A lysine stands out on the surface we are looking at, a long, positively charged side chain among mostly small, uncharged neighbours. It sits on a helix beside an exposed strand in our target, a bacterial DUF3842 family protein.

Here is the target: MKIAVIDGQGGGVGKAIVQALKPHLAEIDELLALGTNATATVTMLKSGASIGATGENAIIYNASRVDIIAGPIGIIIANALYGEISPKIASAVAESSATKVLIPIDRCRLIIPGASSRTLQTNIKDAVEQIIALMSEGSS

And here is our starting minibinder, 71 residues long: SMPDADLTRKSKAELIRIAEDALENGEFDDAFDAIAVLAARYGVDFVVRRSPDGPAMRRQENEIFERIRAR

Co-folded model of the target and the binder:
């Protein structure tokens, strides 16, 4: 199974996802760290991603070539993460046939009824559990 | 490896020396820290496949490095 983790800024959300996923990856699984900037990419690579790539073109190219896309919900919101998520990135991620496992965070000016009162740490843990469950469904 | 907290304050020449020394010693994660600051500063995008093969990692990081030097 091929999983892309997309993040920007310092890569903190992406780092947490990669760290939590790594112990559950089989050898045939691939974990791509796709950063909007070099710092985010390196942060995720050092946490155990198989491949790291930086930049808009790498994100757009890989968004249609993975089974699962994970990251902060801002990766599907044009100009989120203080402009690091270009409209082209947001469209490519949103249009992908990959299953999106997205973490709500306050910095997107987004209210999702039913998602309030949970910590970022809890949301990341739940997201990782969902990804692990998806990987198990694929292996039967 | 060395603390990297102040890498963003270092000059191009200092960061290049740090990356070269780390690559020479096979410290690829330390080299990445300097390379990431350089790549961000000079607008260089890159792709790296993590490998346990030291020569393969050195080649990939050197390729990024050469593109930075061309700026």
């Amino acid at each position: 199974m091929k999983i892309a983790v997309i993040d920007g800024q310092g890569g903190g959300v992406g780092k947490a996802i990669v760290q939590a996923l790594k112990p559950h990856l089989a050898e045939i699984d691939e974990l791509l760290a796709l950063g909007t900037n070099a710092t985010a990419t390196v942060t995720m690579l050092k946490s155990g991603a198989s491949i790291g790539a930086t930049g808009e073109n790498a994100i757009i190219y890989n968004a249609s070539r993975v089974d699962i896309i994970a990251g902060p919900i801002g990766i599907i919101i044009a100009n989120a993460l203080y402009g690091e998520i270009s409209p082209k990135i947001a469209s490519a991620v949103a249009e992908s046939s990959a299953t999106k496992v997205l973490i709500p965070i306050d910095r997107c000016r987004l209210i999702i009824p039913g998602a309030s009162s949970r910590t970022l740490q809890t949301n990341i843990k739940d997201a990782v559990e969902q990804i692990i469950a998806l990987m198990s469904e694929g292996s039967s | 490896s060395m603390p990297d907290a102040d890498l963003t304050r270092k000059s191009k020449a200092e960061l290049i020396r740090i990356a070269e020394d780390a690559l020479e010693n096979g410290e690829f994660d330390d080299a990445f820290d300097a390379i990431a600051v350089l790549a961000a500063r000079y607008g260089v995008d890159f792709v790296v496949r993590r490998s346990p093969d030291g020569p393969a990692m050195r080649r990939q990081e050197n390729e990024i490095f050469e593109r930075i030097r061309a700026r």

That lysine, target K46, forms a salt bridge with D33 on the binder's third helix, while a binder loop and strand run along the target's strand. All structures and binding effects here are computed, not measured. Each mutant is made from the best binder so far, which we call the template.

## Position 4

We begin with D to L at position 4, in the binder's first helix, where the aspartate has no steady target contact. With this mutation applied, predicted binding is maintained. The leucine only grazes target T39, probably too lightly to matter, and we keep the template.

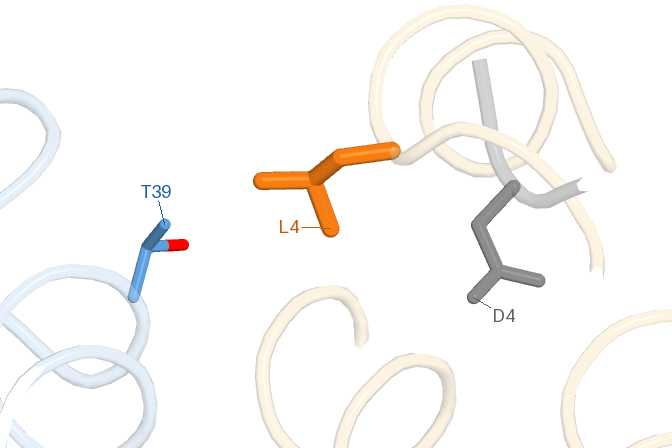
D to L at position 4 near target T39, with the old binder overlaid on the new pose, the old side chain gray, the new orange and the target blue. These views use one predicted model apiece and draw its polar contacts as dashes; the description keeps to bonds found in a majority of the models.

## Position 40

Next comes A to D at position 40, in the third helix, where the alanine just brushes target A38. This mutant behaves as a greatly improved binder in the prediction, and becomes the template. The aspartate rests against target N37 and A38 and hydrogen bonds to the backbone of A38 and T39, as well as the T39 side chain. A target helix begins here, and its exposed amides and partial positive charge likely suit a carboxylate.

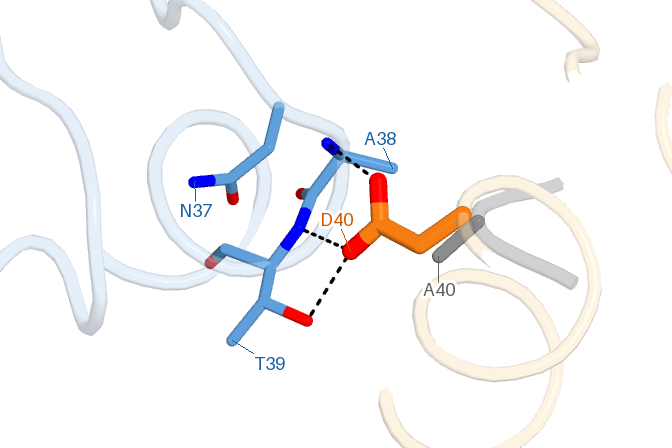
A to D at position 40, with target N37, A38 and T39.

## Position 46

Now take F to Y at position 46, in the binder's loop. The phenylalanine lies against target A38, V42 and T54, and pairs its backbone with T54. The mutant is expected to bind far less tightly than the template. Tyrosine keeps the backbone bond but packs only against A38, suggesting that its hydroxyl fits poorly in this largely nonpolar spot.

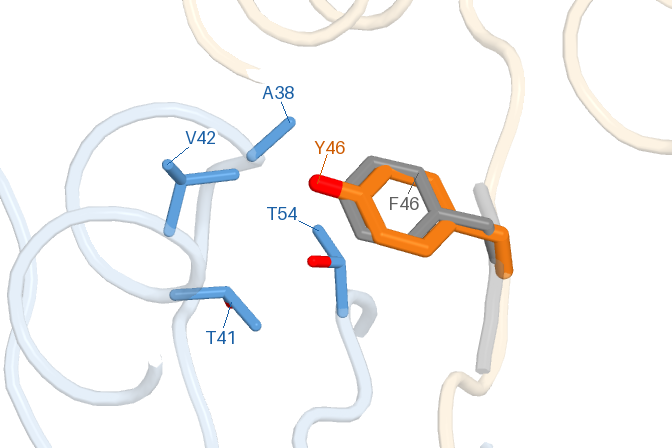
F to Y at position 46, with target A38, T41, V42 and T54.

## Positions 40 and 46

Here we pair D to E at position 40 with F to H at position 46. The aspartate caps the target helix, and the phenylalanine touches target A38, V42 and T54. Set against the template, predicted affinity comes out far behind. The binder cannot be placed reliably, so we can neither describe new contacts nor divide the blame.

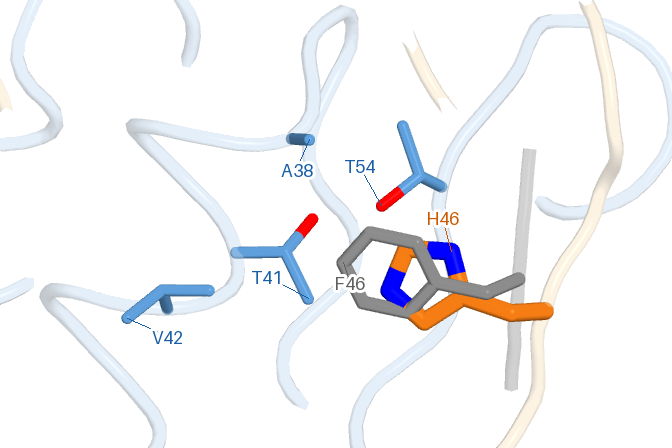
F to H at position 46, with target A38, T41, V42 and T54.

## Position 48

On the binder's strand we have V to L at position 48. The valine touches target L45 and shares a backbone hydrogen bond with target G52. This mutant is modelled as an equally effective binder, so valine stays. Leucine preserves both interactions, and the backbone bond presumably cares little about the extra carbon.

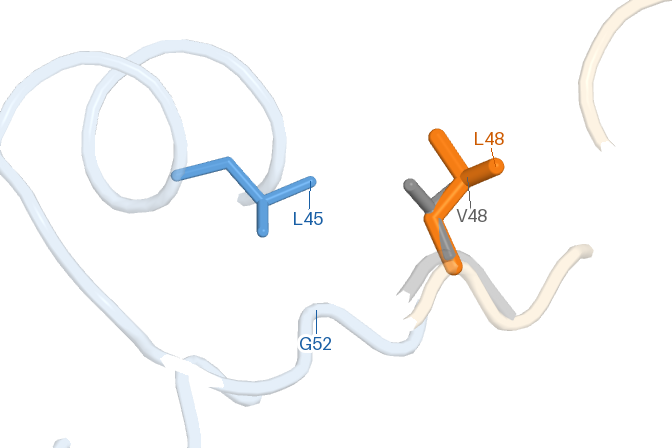
V to L at position 48, with target L45 and G52.

## Position 40

Consider D to L at position 40, replacing the aspartate that hydrogen bonds to target A38 and T39. With this mutation applied, predicted binding is sharply reduced. Leucine touches target N37 but makes none of those bonds. The two side chains are similar in shape, so the polar chemistry appears to be what counts.

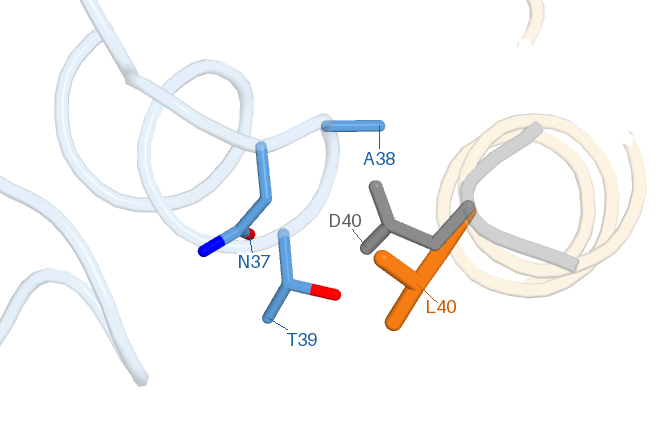
D to L at position 40, with target N37, A38 and T39.

## Position 36

One helical turn away is A to V at position 36, where the alanine sits against target A38 and V42. The modelled mutant behaves as a compromised binder. Valine keeps both contacts and also reaches target T39. More contact need not mean a better fit, and the branched side chain probably crowds the two helices.

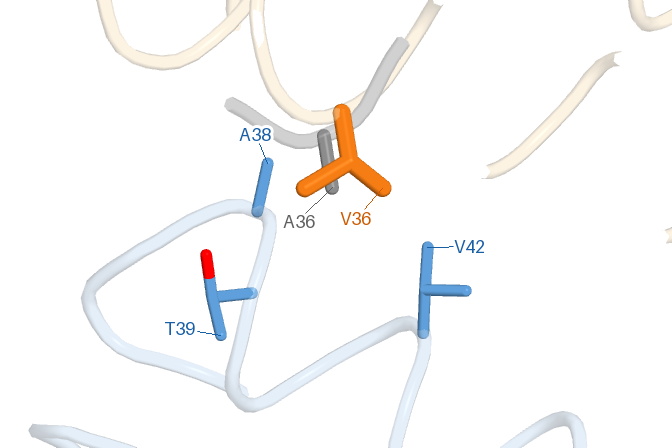
A to V at position 36, with target A38, T39 and V42.

## Position 32

Another turn back brings F to L at position 32, whose ring lies on target V42 and L45. We expect this mutant to bind more tightly than the template, and it is carried forward. Leucine touches only V42. It may settle more comfortably against the helix, though the contacts alone do not explain the gain.

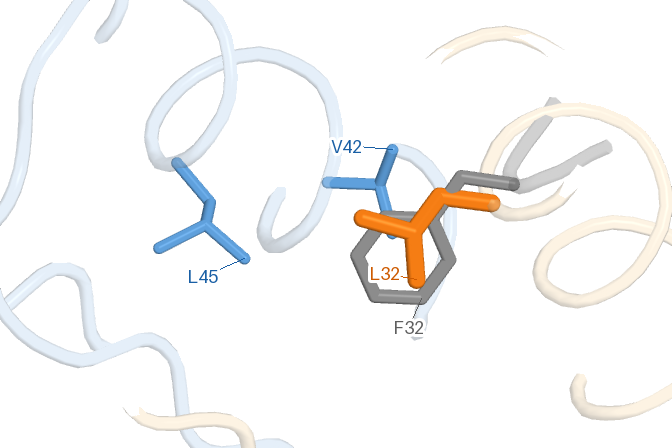
F to L at position 32, with target V42 and L45.

## Position 46

We return to the loop for F to S at position 46, where the ring covers target A38, V42 and T54. Computed affinity falls far behind the template's. Serine retains only the backbone bond to T54, and binder D45 loses its hold on that threonine. Serine seems too small and polar to fill the space.

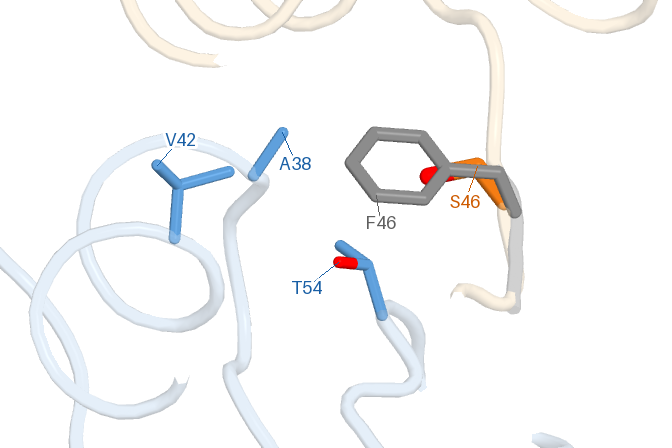
F to S at position 46, with target A38, V42 and T54.

## Positions 4 and 65

This mutant combines D to L at position 4 with F to L at position 65, in the fourth helix. Neither original residue steadily touches the target. The pair is predicted to make a stronger binder, and both mutations enter the template. Binder L4 skims target T39 and binder L65 has no steady contact, so the interface offers little explanation. The position 4 mutation was neutral alone, but on an earlier template, so we cannot credit either one.

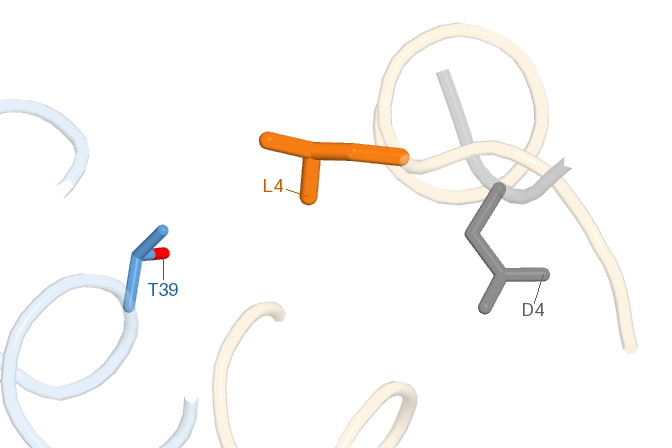
D to L at position 4, with target T39.

## Positions 36 and 50

Now A to Y at position 36 comes with R to H at position 50, just past the binder's strand. The alanine touches target A38 and V42, while the arginine hydrogen bonds to the backbone of target L45, A49 and S50. With both applied, modelled binding is greatly reduced. Histidine keeps only the S50 bond, tyrosine adds contact with target T39, and binder D40 loses touch with target N37. Crowding at position 36 would fit the valine result, but this pair does not isolate it.

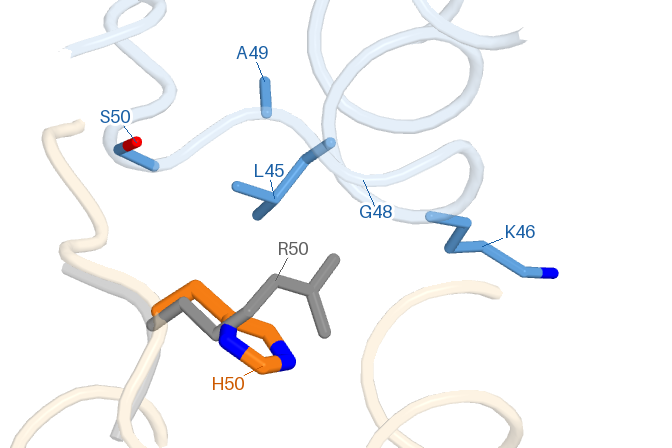
R to H at position 50, with target L45, A49 and S50.

## Position 48

We revisit V to L at position 48 on the current template, where valine still meets target L45 and G52. The mutant behaves as an equivalent binder in the prediction, and is not kept. Leucine holds both contacts. Binder V47 slips off target A53 and binder R50 loses its bond to target A49, apparently at little cost.

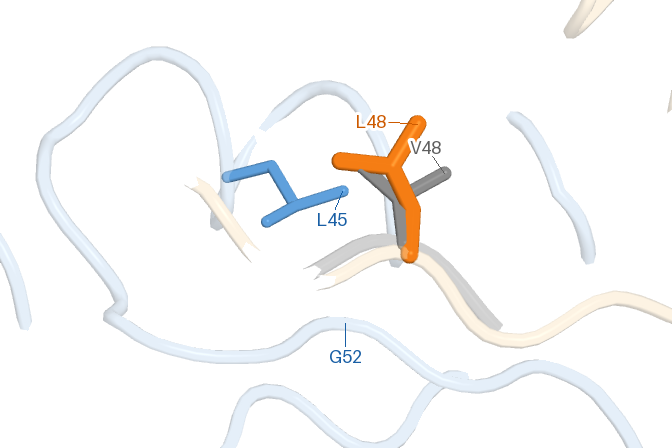
V to L at position 48, with target L45 and G52.

## Position 50

What about R to P at position 50, where arginine bonds to the backbone of target L45, A49 and S50? This mutant is expected to bind about as well as the template, which stays. Proline gives up those hydrogen bonds and leans on L45. Either the bonds contribute little, or proline's packing and rigidity make up for them.

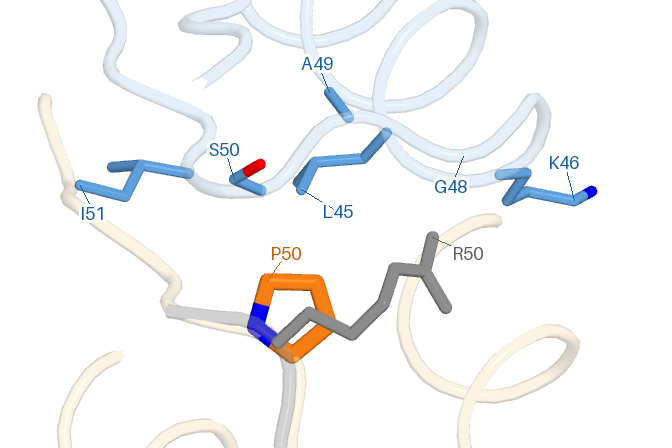
R to P at position 50, with target L45, A49 and S50.

## Position 48

Next is V to Y at position 48, again replacing the valine that meets target L45 and G52. Predicted affinity comes out about even, leaving the template unchanged. Tyrosine makes the same packing contact and backbone bond, which suggests there is room here for a large side chain, but no reward.

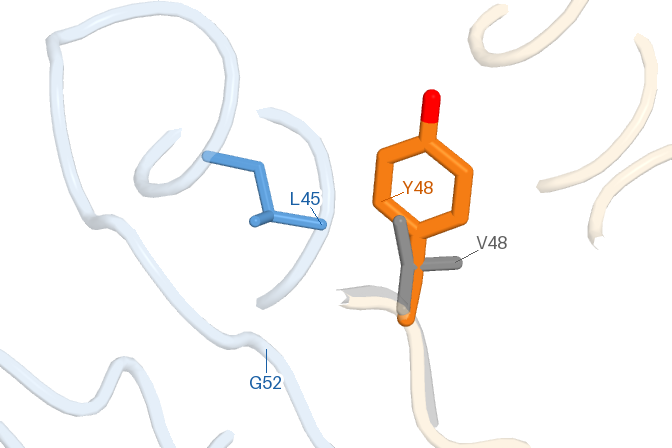
V to Y at position 48, with target L45 and G52.

## Position 45

In the loop we have D to F at position 45, where the aspartate touches and hydrogen bonds to target T54. The mutant is computed to be an equally effective binder, and aspartate stays. Phenylalanine lies against target G55 instead, perhaps trading one modest interaction for another.

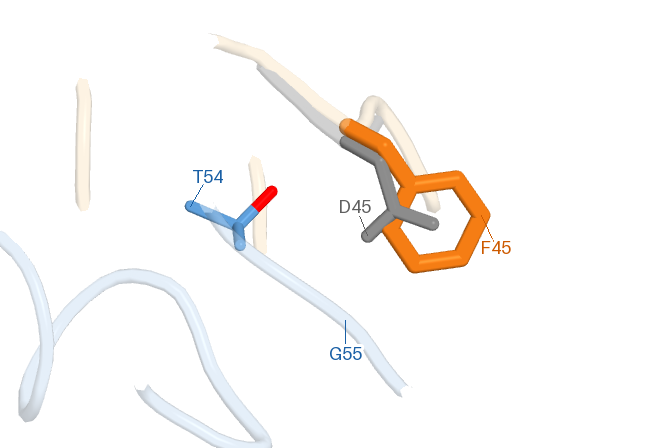
D to F at position 45, with target T54 and G55.

## Positions 33 and 48

Here D to E at position 33 accompanies V to E at position 48. The aspartate forms the salt bridge to target K46, and the valine meets target L45 and G52. With both applied, predicted binding drops steeply. The glutamates preserve those contacts, yet binder D45 and F46 lose part of their grip on target T54. A charge beside nonpolar L45 is a plausible cause, although we see neither mutation alone.

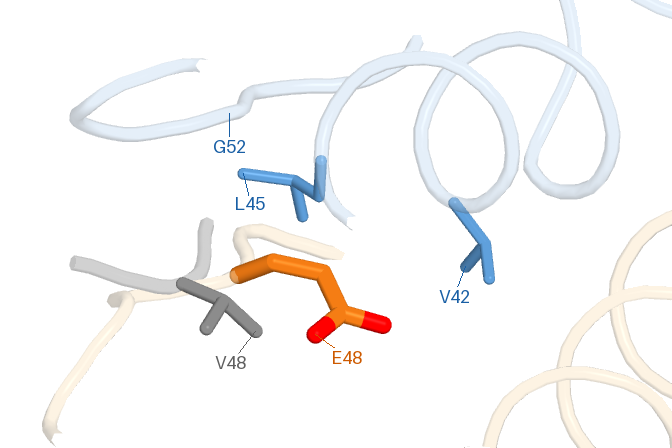
V to E at position 48, with target V42, L45 and G52.

## Positions 40 and 46

Take D to Q at position 40 together with F to M at position 46. The aspartate bonds to target A38 and T39, and the ring rests on target A38, V42 and T54. The modelled mutant behaves as a severely compromised binder. Glutamine keeps the A38 bond but none to T39, while methionine packs against target T41 in place of T54. A weaker helix cap and the missing ring could both contribute.

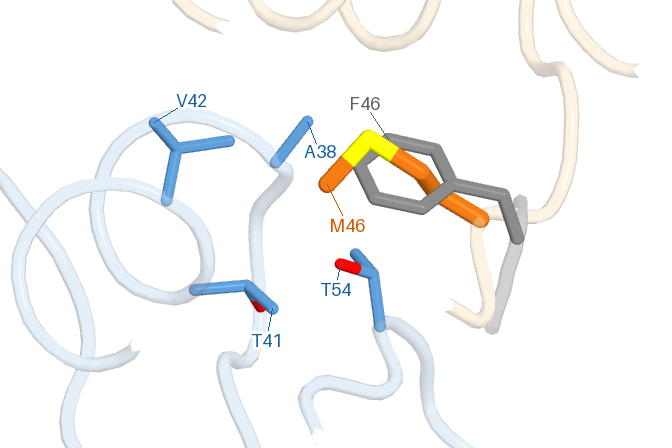
F to M at position 46, with target A38, T41, V42 and T54.

## Position 46

Now we see F to H at position 46 on its own, changing the ring that lies on target A38, V42 and T54. We expect far weaker binding than the template's. Histidine touches target A38, T41 and T54, and even hydrogen bonds to T54, but it leaves V42. A polar ring apparently cannot replace a hydrophobic one here.

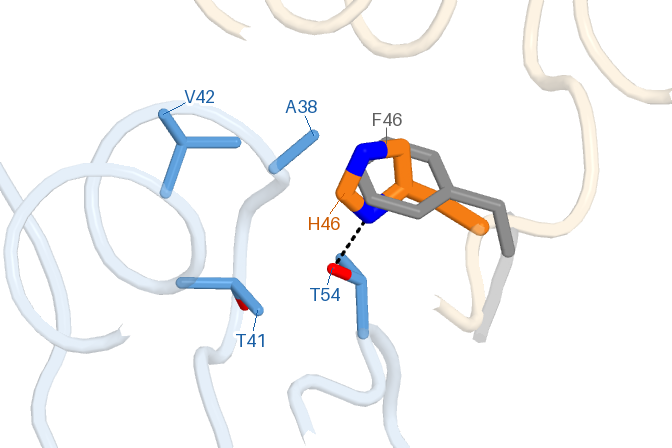
F to H at position 46, with target A38, T41, V42 and T54.

## Position 36

Consider A to E at position 36, replacing the methyl group that faces target A38 and V42. Computed affinity comes out behind the template's. Glutamate also reaches target T39, but binder D40 loses contact with target N37, and the binder's loop loses some bonds to target T54. As with valine, extra bulk probably disturbs the fit.

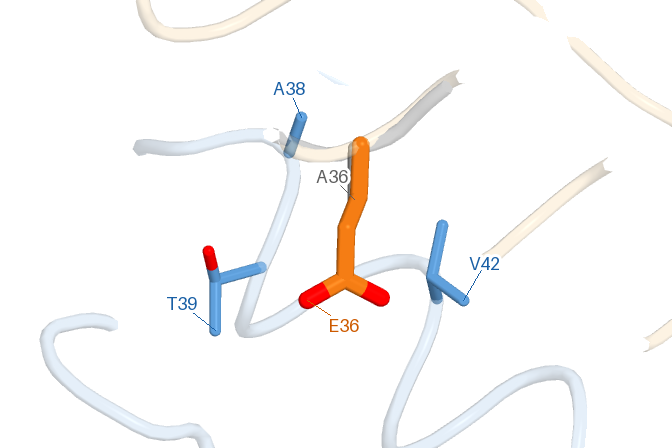
A to E at position 36, with target A38, T39 and V42.

## What this target wants

The best design in the series carries aspartate at position 40 and leucines at positions 4, 32 and 65. It is predicted to bind far better than the start, with a confidently modelled interface.

Here is its sequence: SMPLADLTRKSKAELIRIAEDALENGEFDDALDAIAVLADRYGVDFVVRRSPDGPAMRRQENEILERIRAR

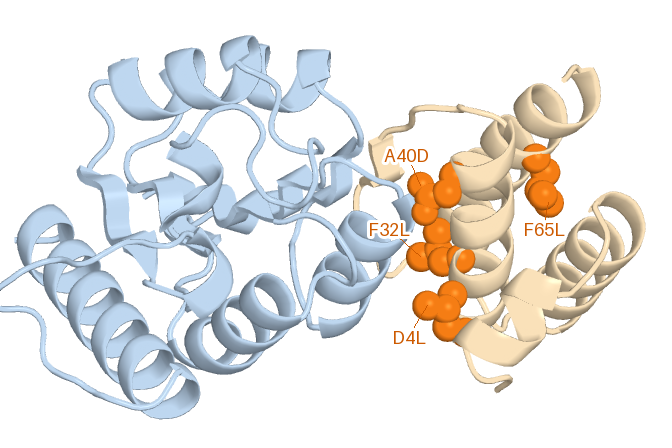
The whole final complex, with the target pale blue, the binder pale orange and side chains that differ from the start as orange spheres.

The predictions favor two anchors on the binder: an aspartate at position 40 to cap the target helix at A38 and T39, and a phenylalanine at position 46 to cover target A38, V42 and T54. Along the binder's helix, they prefer a small alanine at 36 and leucine over phenylalanine at 32, with D33 left facing target K46. The leucines at 4 and 65 are favored as a pair, for reasons we cannot see.

On the binder's strand, position 48 pairs with target G52 and accepts valine, leucine or tyrosine. Positions 45 and 50 also have some freedom, tolerating phenylalanine and proline respectively. What the predictions discourage is losing the short carboxylate at 40, adding bulk at 36, putting a smaller or more polar side chain at 46, or placing glutamates at 33 and 48 together.